The chemical problem at this site is how to cover exposed aromatic and aliphatic side chains while also satisfying the polar groups and loop backbone around them. The target is an archaeal JAB1/MPN/MOV34 metalloenzyme domain-containing protein, and the binder is a helical miniprotein of 72 residues.

Target sequence: MRTWSTTRSASTRRGRRRRSPRVRLENSGNSCSVDGAMFEVYFDSAAMAKAEGHFRQAAAKRMEAIGFFLGSVHSWKGEKFVRATDYVTAENDSTSVSVRFATGAFPRLAERITGKGLIVAWAHSHPGFGAFMSETDVRTHESCFDGEYNYALVIDPVRGEKKVFKVDGGEVREASFAVVEKRK

Starting binder: MSIEERFKKLLKSKDPYEDVRNDPEFQKFLKKKIKKFLKQGLSDEEIKKQLKNFRKLANFMYLYYDDYFKKQ

Predicted structure:
């Protein structure tokens, strides 16, 4: 599946509220505030699709993959949220976390993030073993991405799971998120 | 104000890793980018945002994957 917003799960006994708050795929002007929730992170569907495609390609080679989301911080009715509008990674990330980057990867990544806003999340894959933050992932987040509006996205492209996390003082929590599409 | 003084001011952000801040290739990269951004007319605030991104990326690459920053 290319977007997570197409949640078509059978309802629970309580009904539609349980069908993943994946939400209104709304791209009309004043629809930022969707039914029932303000999400902490809103991923543009194109950016999420790039990350998922990258992670699936790496998983086909039995490798983990990693990348970064660029975006910005916004406010709505006094509440802050993040938009993640672009996904970038090193060229051919088949040389991912379990393999050292080639010489020159930093300049290529740096050029790809130039002018695209702030790094708002890092993302990596756990092919076949679930979407969670390992102890190593937590230490990485604390060392490199401990800002107030920095998130971690973990995708298991084999099981079809994805979760967003925030780390505060060594404590991991899930953060709410949505995948949104632009209006045609 | 001299360009060098402006570069020093823009490079002064706190960085969690001393080795990253003192790495000659990282410093060379930052100076080149700052010069380019100034020629493009970016404000100091916009330049600081870009430098934050580069420092995050450099710290990550230094910790886990990139021989670019490590001594041999």
């Amino acid at each position: 599946m290319r977007t997570w917003s197409t949640t078509r799960s059978a309802s629970t006994r309580r009904g539609r509220r349980r069908r993943s708050p994946r939400v209104r795929l709304e791209n009309s002007g004043n629809s930022c505030s969707v039914d029932g929730a303000m999400f902490e992170v809103y991923f543009d569907s194109a950016a999420m699709a790039k990350a998922e495609g990258h992670f699936r390609q790496a998983a086909a080679k039995r490798m983990e993959a990693i990348g970064f989301f660029l975006g910005s911080v916004h406010s709505w009715k006094g509440e802050k949220f993040v938009r993640a509008t672009d996904y970038v990674t090193a060229e051919n990330d088949s040389t991912s976390v379990s393999v050292r980057f080639a010489t020159g990867a930093f300049p290529r990544l740096a050029e790809r993030i130039t002018g695209k806003g702030l790094i708002v999340a890092w993302a990596h894959s756990h092919p076949g073993f679930g979407a969670f933050m390992s102890e190593t992932d937590v230490r990485t987040h604390e060392s490199c991405f401990d800002g107030e509006y920095n998130y971690a996205l973990v995708i298991d492209p084999v099981r079809g799971e994805k979760k967003v996390f925030k780390v505060d003082g060594g404590e991991v929590r899930e953060a709410s998120f949505a995948v949104v599409e632009k209006r045609k | 104000m001299s360009i060098e003084e402006r570069f020093k001011k823009l490079l002064k952000s706190k960085d969690p890793y001393e080795d990253v801040r003192n790495d000659p290739e990282f410093q060379k990269f930052l100076k080149k980018k700052i010069k380019k951004f100034l020629k493009q007319g970016l404000s100091d605030e916009e330049i600081k945002k870009q430098l934050k991104n580069f420092r995050k990326l450099a710290n990550f690459m230094y910790l886990y994957y990139d021989d670019y920053f490590k001594k041999q």

Every structure here is predicted, and every verdict on binding is computed from those models rather than measured. Each candidate is compared with the baseline, meaning the best design so far. Substitutions are always in the binder.

The first candidate combines Phe29 to Leu, Phe37 to Tyr and Tyr64 to Lys. The original residues rest against the target's Phe106 and Ala110, its Thr114, and its Thr140, respectively. The predicted outcome for target engagement is a large loss. Leu29 no longer reaches Ala110, while Tyr37 and Lys64 keep their partners and the lysine adds a hydrogen bond to Thr140. Thinner coverage at position 29 is a suspect, but this candidate cannot separate the three.

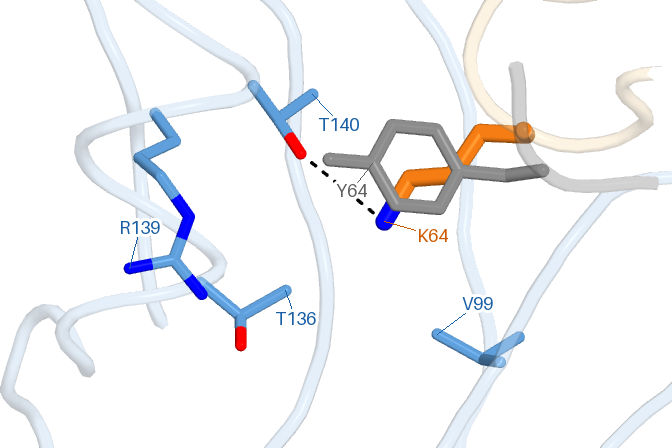
Tyr64 to Lys near the target's Arg139 and Thr140, with the old side chain gray, the new one orange and target residues blue. Only one of the repeated predictions is pictured each time, with dashes for its possible hydrogen bonds; the discussion ignores those that don't recur across predictions.

Next come Phe29 to Ile, Phe54 to Pro and Ala58 to Val. Phe29 covers the target's Phe106 and Ala110, Phe54 its Ala110 and Ile113, and Ala58 its Phe106. Together the substitutions are predicted to destabilize the complex severely, and no reliable binding arrangement emerges. Proline probably disrupts the binder's fourth helix, and the β-branched replacements are poor helix formers too.

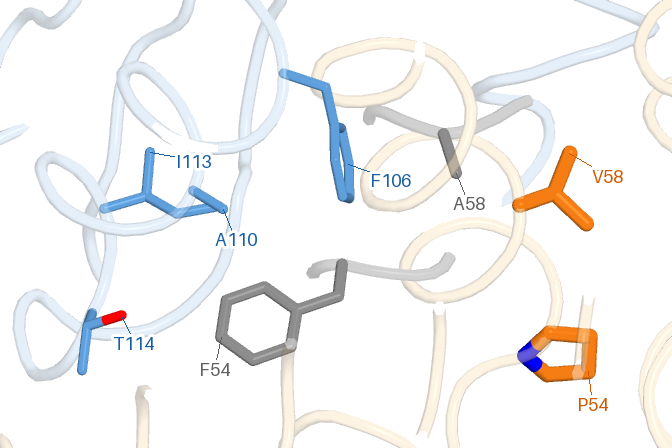
Phe54 to Pro and Ala58 to Val, overlaid on the baseline complex near the target's Phe106, Ala110 and Ile113.

Lys12 to Asp changes a first-helix residue that has no consistent partner on the target. Predicted binding is higher, and this becomes the baseline. Asp12 has no regular partner either, so contacts do not explain the gain. Trimming the positive charge of a lysine-rich binder may help indirectly.

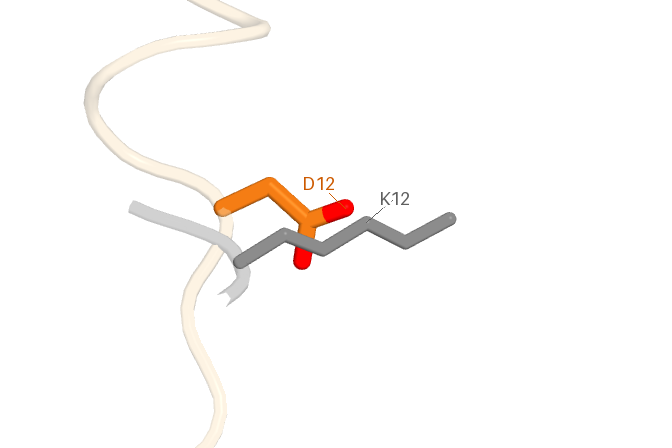
Lys12 to Asp, with no target residue close enough to draw.

Another candidate carries Lys33 to Leu, Phe60 to Gln and Met61 to Glu. Lys33 forms a salt bridge with the target's Glu111. Phe60 sits in a pocket lined by the target's Ile66, Phe68, Trp122, Thr140, Cys144 and Phe145, and Met61 meets its Phe101, Ala105, Phe106 and Leu109. With these substitutions, affinity is expected to be far lower, and the model cannot place the binder with confidence. Losing an ion pair while pushing polar groups into greasy pockets offers several plausible causes.

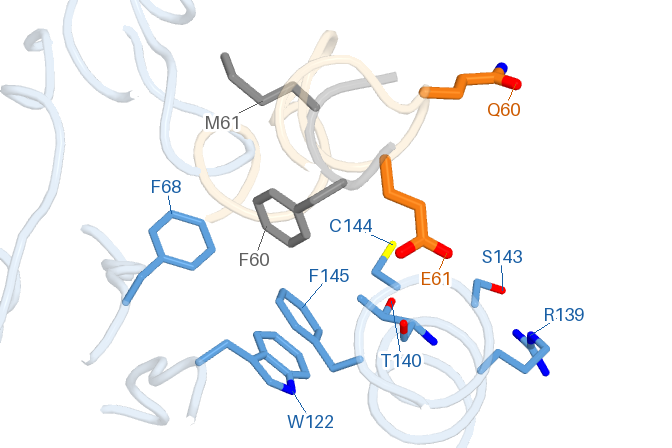
Phe60 to Gln and Met61 to Glu, overlaid on the baseline complex near the target's Phe68, Trp122 and Phe145.

Phe29 to Met, made alone, replaces the third-helix ring lying over the target's Phe106 and Ala110. It yields a binder predicted to grip less firmly than the baseline. Methionine reaches both partners, but the binder's Gln50 loses its hold on the target's Thr114 and Gly115 backbone. A flexible chain probably braces this region less well than a flat ring.

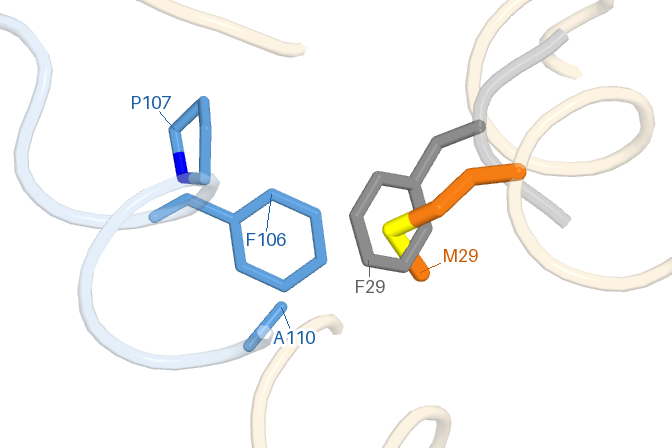
Phe29 to Met beside the target's Phe106, Pro107 and Ala110.

Phe29 to Leu tests the same ring, with the same partners, using a branched side chain. The modelled result is a large loss of engagement. Leucine touches only Phe106, and the same Gln50 contacts disappear. This substitution alone could therefore account for the first candidate's decline. The position seems to need both reach and a broad face: methionine supplies the reach, and leucine supplies neither.

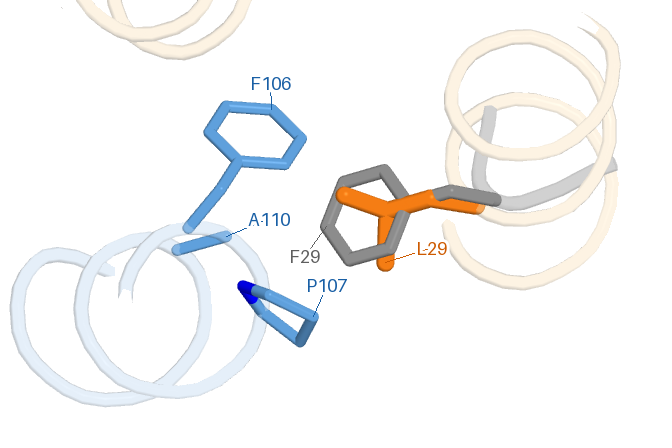
Phe29 to Leu beside the target's Phe106, Pro107 and Ala110.

Phe54 to Leu, Leu63 to Lys and Tyr65 to Gly arrive together. Phe54 touches the target's Ala110 and Ile113, Leu63 only grazes its Ser143 and Cys144, and Tyr65 leans on its Val99 and Phe101. The computed stability of the complex is about unchanged, so the baseline stays. Leu54 retains Ala110, Lys63 remains peripheral, and the Gly65 backbone hydrogen-bonds to the target's Arg100. Neither ring looks indispensable, although gains and losses could be cancelling.

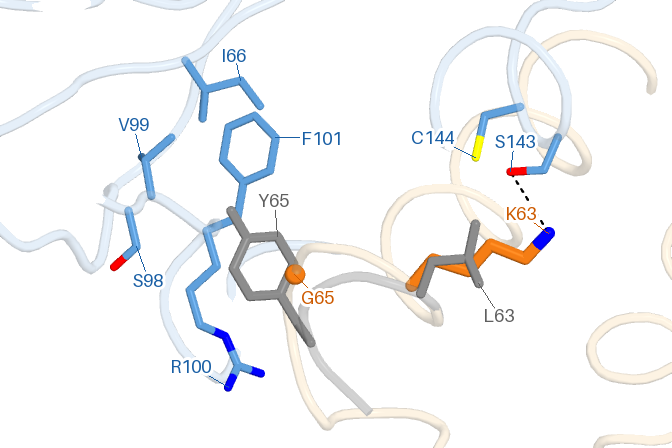
Tyr65 to Gly and Leu63 to Lys near the target's Arg100, Phe101, Ser143 and Cys144.

Now take Gln50 to Arg, Phe54 to Tyr and Leu57 to Glu. Gln50 touches the target's Thr114 and bonds to its Gly115 backbone, Phe54 meets its Ala110 and Ile113, and Leu57 nestles among its Phe68, Phe106, Leu109 and Ala110. Predicted binding is far lower, with no dependable docked structure. Burying a carboxylate at position 57 is the likeliest cause, though the other substitutions may contribute.

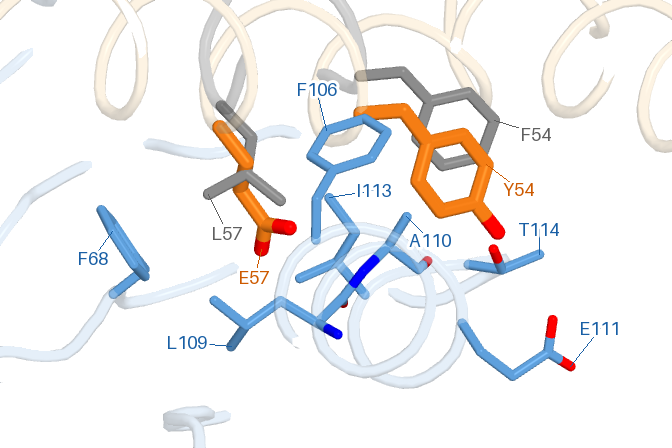
Leu57 to Glu and Phe54 to Tyr, overlaid on the baseline complex near the target's Phe68, Leu109 and Ile113.

Ala58 to Ile enlarges a fourth-helix methyl group that faces the target's Phe106. With isoleucine in place, affinity is expected to be lower. The Phe106 contact survives, but the binder repositions. Despite some new contacts, its Leu57 leaves the target's Ala110 and its Phe60 leaves Cys144. The extra bulk probably acts as a wedge.

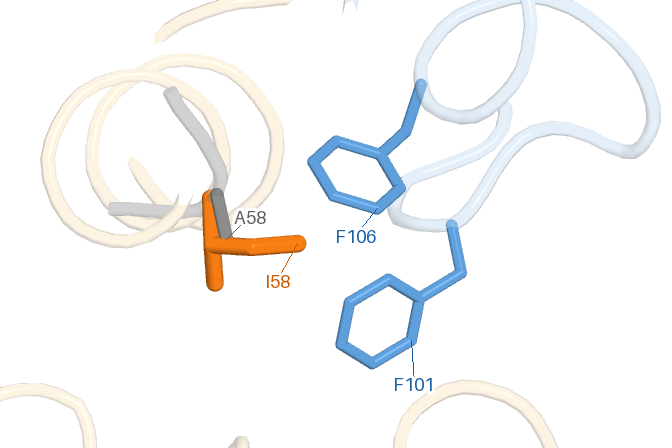
Ala58 to Ile beside the target's Phe101 and Phe106.

Leu57 to Pro alters the residue seated among the target's Phe68, Phe106, Leu109 and Ala110. The resulting binder is predicted to hold on far less firmly, and its placement becomes uncertain. Proline both shortens the nonpolar side chain and removes a backbone hydrogen-bond donor in mid-helix. Like glutamate, it is presumably a poor filler for this pocket.

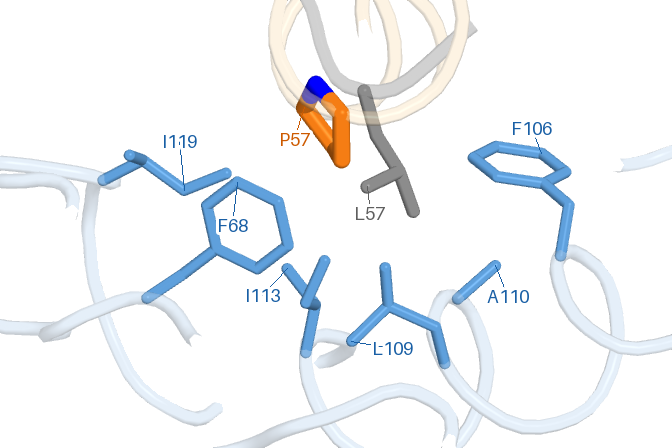
Leu57 to Pro among the target's Phe68, Phe106, Leu109 and Ile113.

Asn53 to Gln lengthens an amide that touches the target's Ile113, Leu118 and Ile119 and hydrogen-bonds to the backbone of Gly117 and Ile119. The predicted effect on engagement is an improvement, making this the new baseline. Gln53 keeps only the Leu118 contact and the Ile119 bond. However, the binder settles differently, bringing its Asp23 and Glu25 against the target's Phe101 and taking its Tyr68 away from Phe106. The benefit may come from that reseating.

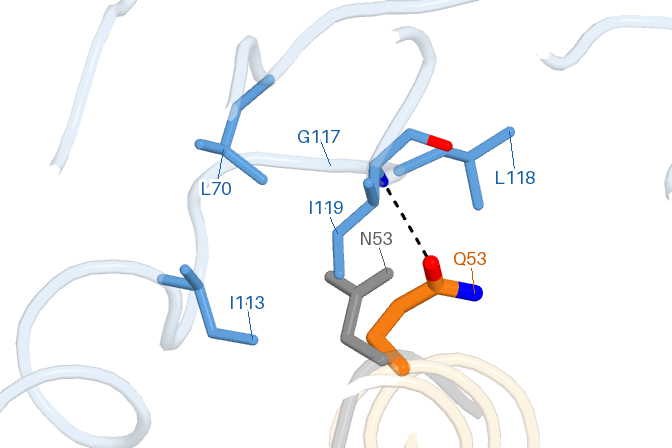
Asn53 to Gln beside the target's Ile113, Gly117, Leu118 and Ile119.

The next candidate has Phe54 to His, Ala58 to Gln and Tyr68 to Phe. Phe54 touches the target's Ala110 and Ile113, and Ala58 its Phe101 and Phe106. Tyr68 now lies against the target's Ile66, Trp122 and His124, hydrogen-bonding to Asp137 and Thr140. The set is predicted to destabilize the complex greatly, leaving no trustworthy bound model. It puts polar groups on a nonpolar surface and deletes a hydroxyl from a polar one, and any of these could matter.

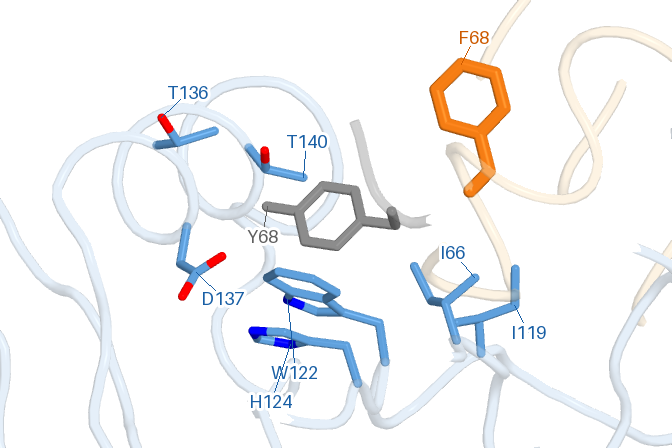
Tyr68 to Phe, overlaid on the baseline complex near the target's Trp122, His124, Asp137 and Thr140.

Lys56 to Leu replaces a residue that only brushes the target's Ile119, Cys144 and Asn150. Computed binding is lower. Leucine does gain a contact with the target's Phe145, but it cannot hydrogen-bond, which may suit this partly polar rim poorly.

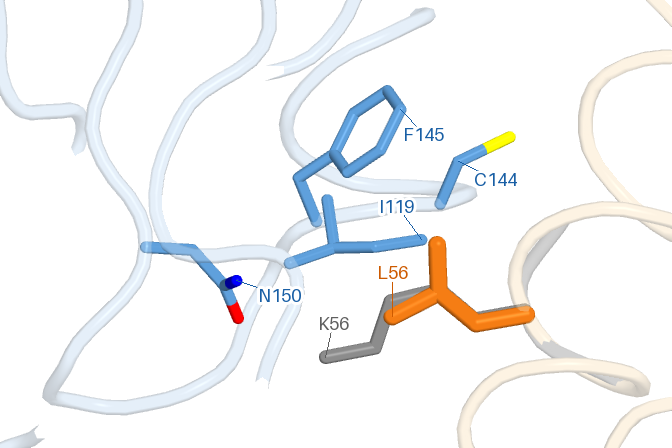
Lys56 to Leu near the target's Ile119, Cys144, Phe145 and Asn150.

Ala58 to Tyr puts a ring where a methyl meets the target's Phe101 and Phe106. Once it is in the sequence, affinity is predicted to be far lower. Tyr58 touches only Phe106, and the binder's Asp23 and Glu25 lose Phe101. As with isoleucine, there seems to be too little room.

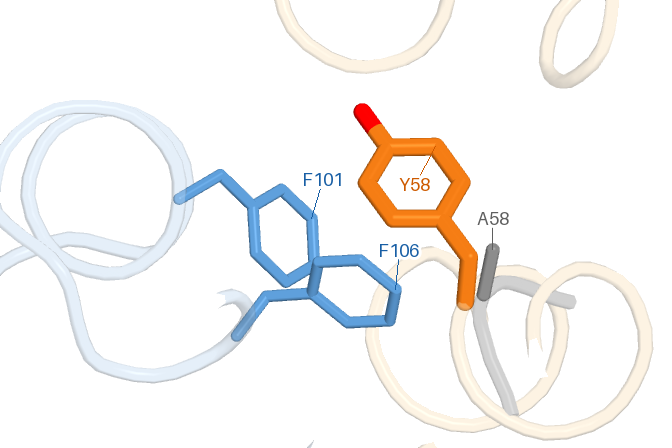
Ala58 to Tyr beside the target's Phe101 and Phe106.

Met61 to Lys changes a side chain resting on the target's Ala105 and Phe106. This yields a much weaker predicted grip than the baseline's. Lys61 contacts Phe101 instead, and the binder's Glu25 loses that ring. The two side chains are similar in length, so charge in a hydrophobic patch is the likely problem.

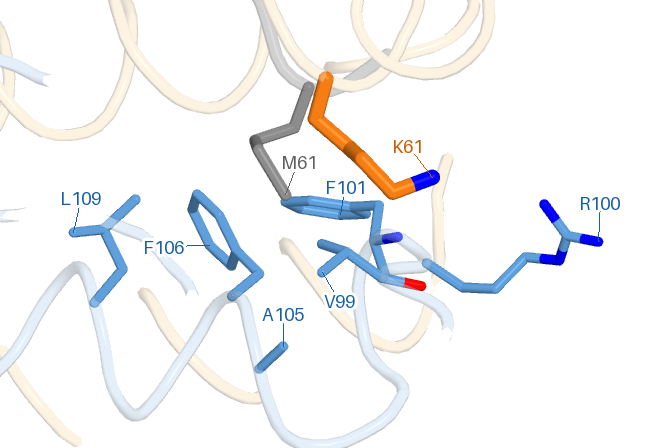
Met61 to Lys near the target's Phe101, Ala105, Phe106 and Leu109.

Lys71 to Glu reverses a charge in the binder's tail, which skims the target's Arg62 and Met63. The modelled outcome for engagement is a loss. Glu71 finds no lasting partner, and the binder moves, separating its Glu25 from the target's Phe101 and Ala102, and its Tyr64 from Thr140. The faint original contacts do not explain that response.

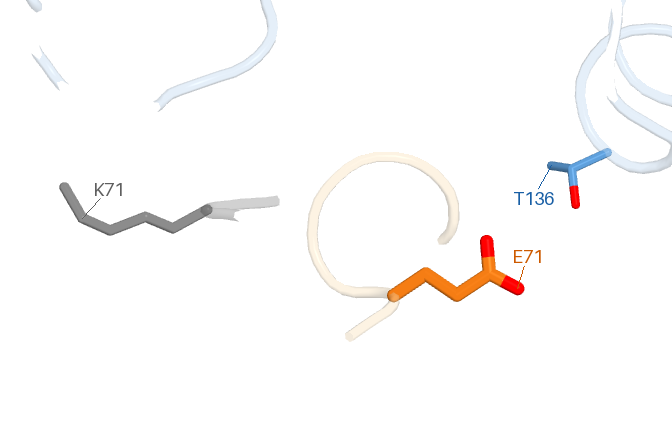
Lys71 to Glu near the target's Thr136, with the old binder overlaid on the new arrangement.

Lys14 to Val, Gln53 to Asn and Lys56 to Gln are made together. Lys14 lies in a loop without a regular target partner, Gln53 holds the target's Leu118 and Ile119 backbone, and Lys56 brushes its Ile119, Cys144 and Asn150. The combination is predicted to stabilize the complex and becomes the baseline. Val14 remains unengaged, while Asn53 recovers its earlier contacts, including the Gly117 bond. Gln56 lies against the target's Cys144 and Phe145 and hydrogen-bonds to Tyr149 and Asn150. That mix suits the rim, but no substitution can take sole credit, particularly as Gln53 previously outperformed Asn53.

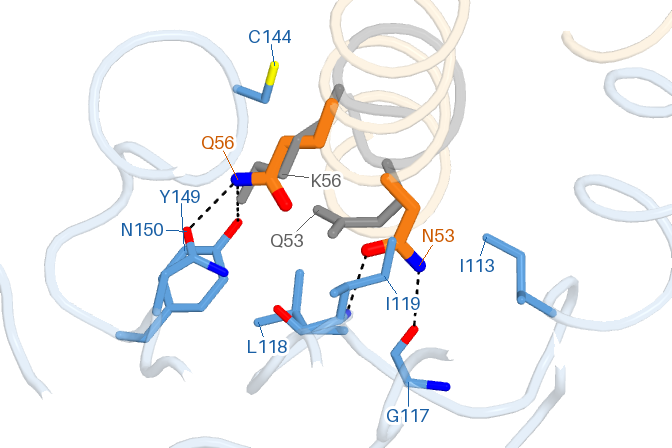
Gln53 to Asn and Lys56 to Gln near the target's Gly117, Ile119, Tyr149 and Asn150.

Asn59 to Lys extends a residue that touches the target's Cys144. Predicted binding is lower. The lysine keeps Cys144 and bonds to the target's Ser143 backbone, but the binder's Arg55 loses its salt bridge to Asp146 and its Gln56 stops lying against Cys144. The new bond may not pay for disturbing those neighbors.

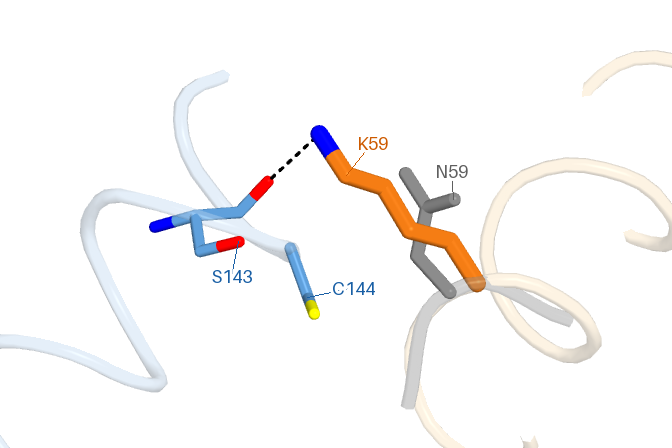
Asn59 to Lys beside the target's Ser143 and Cys144.

The best design overall differs from the start by Lys12 to Asp, Lys14 to Val and Lys56 to Gln, with position 53 back at asparagine. It is predicted to bind far better than the starting binder, with a confidently modelled interface.

Final binder: MSIEERFKKLLDSVDPYEDVRNDPEFQKFLKKKIKKFLKQGLSDEEIKKQLKNFRQLANFMYLYYDDYFKKQ

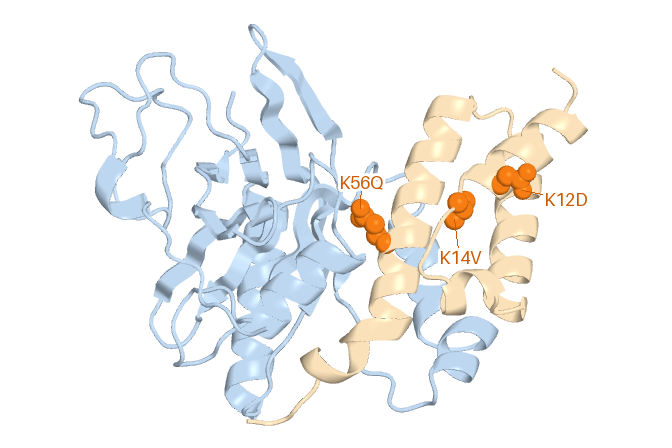
The whole final complex, with the target pale blue, the binder pale orange and side chains that differ from the start as orange spheres.

For this target, the predictions favor a hydrophobic stripe along the binder's fourth helix, supported by an aromatic ring from the third. Leu57 and Met61 cover the region around the target's Phe106 and Leu109, Phe29 spans its Phe106 and Ala110, and Ala58 stays small. Phe60 fills the pocket by the target's Phe68 and Phe145, and Tyr68 bonds to its Asp137 and Thr140, although neither is tested alone.

Around that core, the models favor amides: Asn or Gln at binder position 53 for the target's Ile119 backbone, Gln56 for its Tyr149 and Asn150, and Asn59 beside its Cys144. The best design also retains salt bridges from Lys33 to the target's Glu111 and from Arg55 to its Asp146. Binder positions 54, 63 and 65 appear to allow some variation. The predictions argue against charge or proline in the hydrophobic stripe, bulk at 58, aliphatic replacements at 29, leucine at 56, lysine at 59 and glutamate at 71.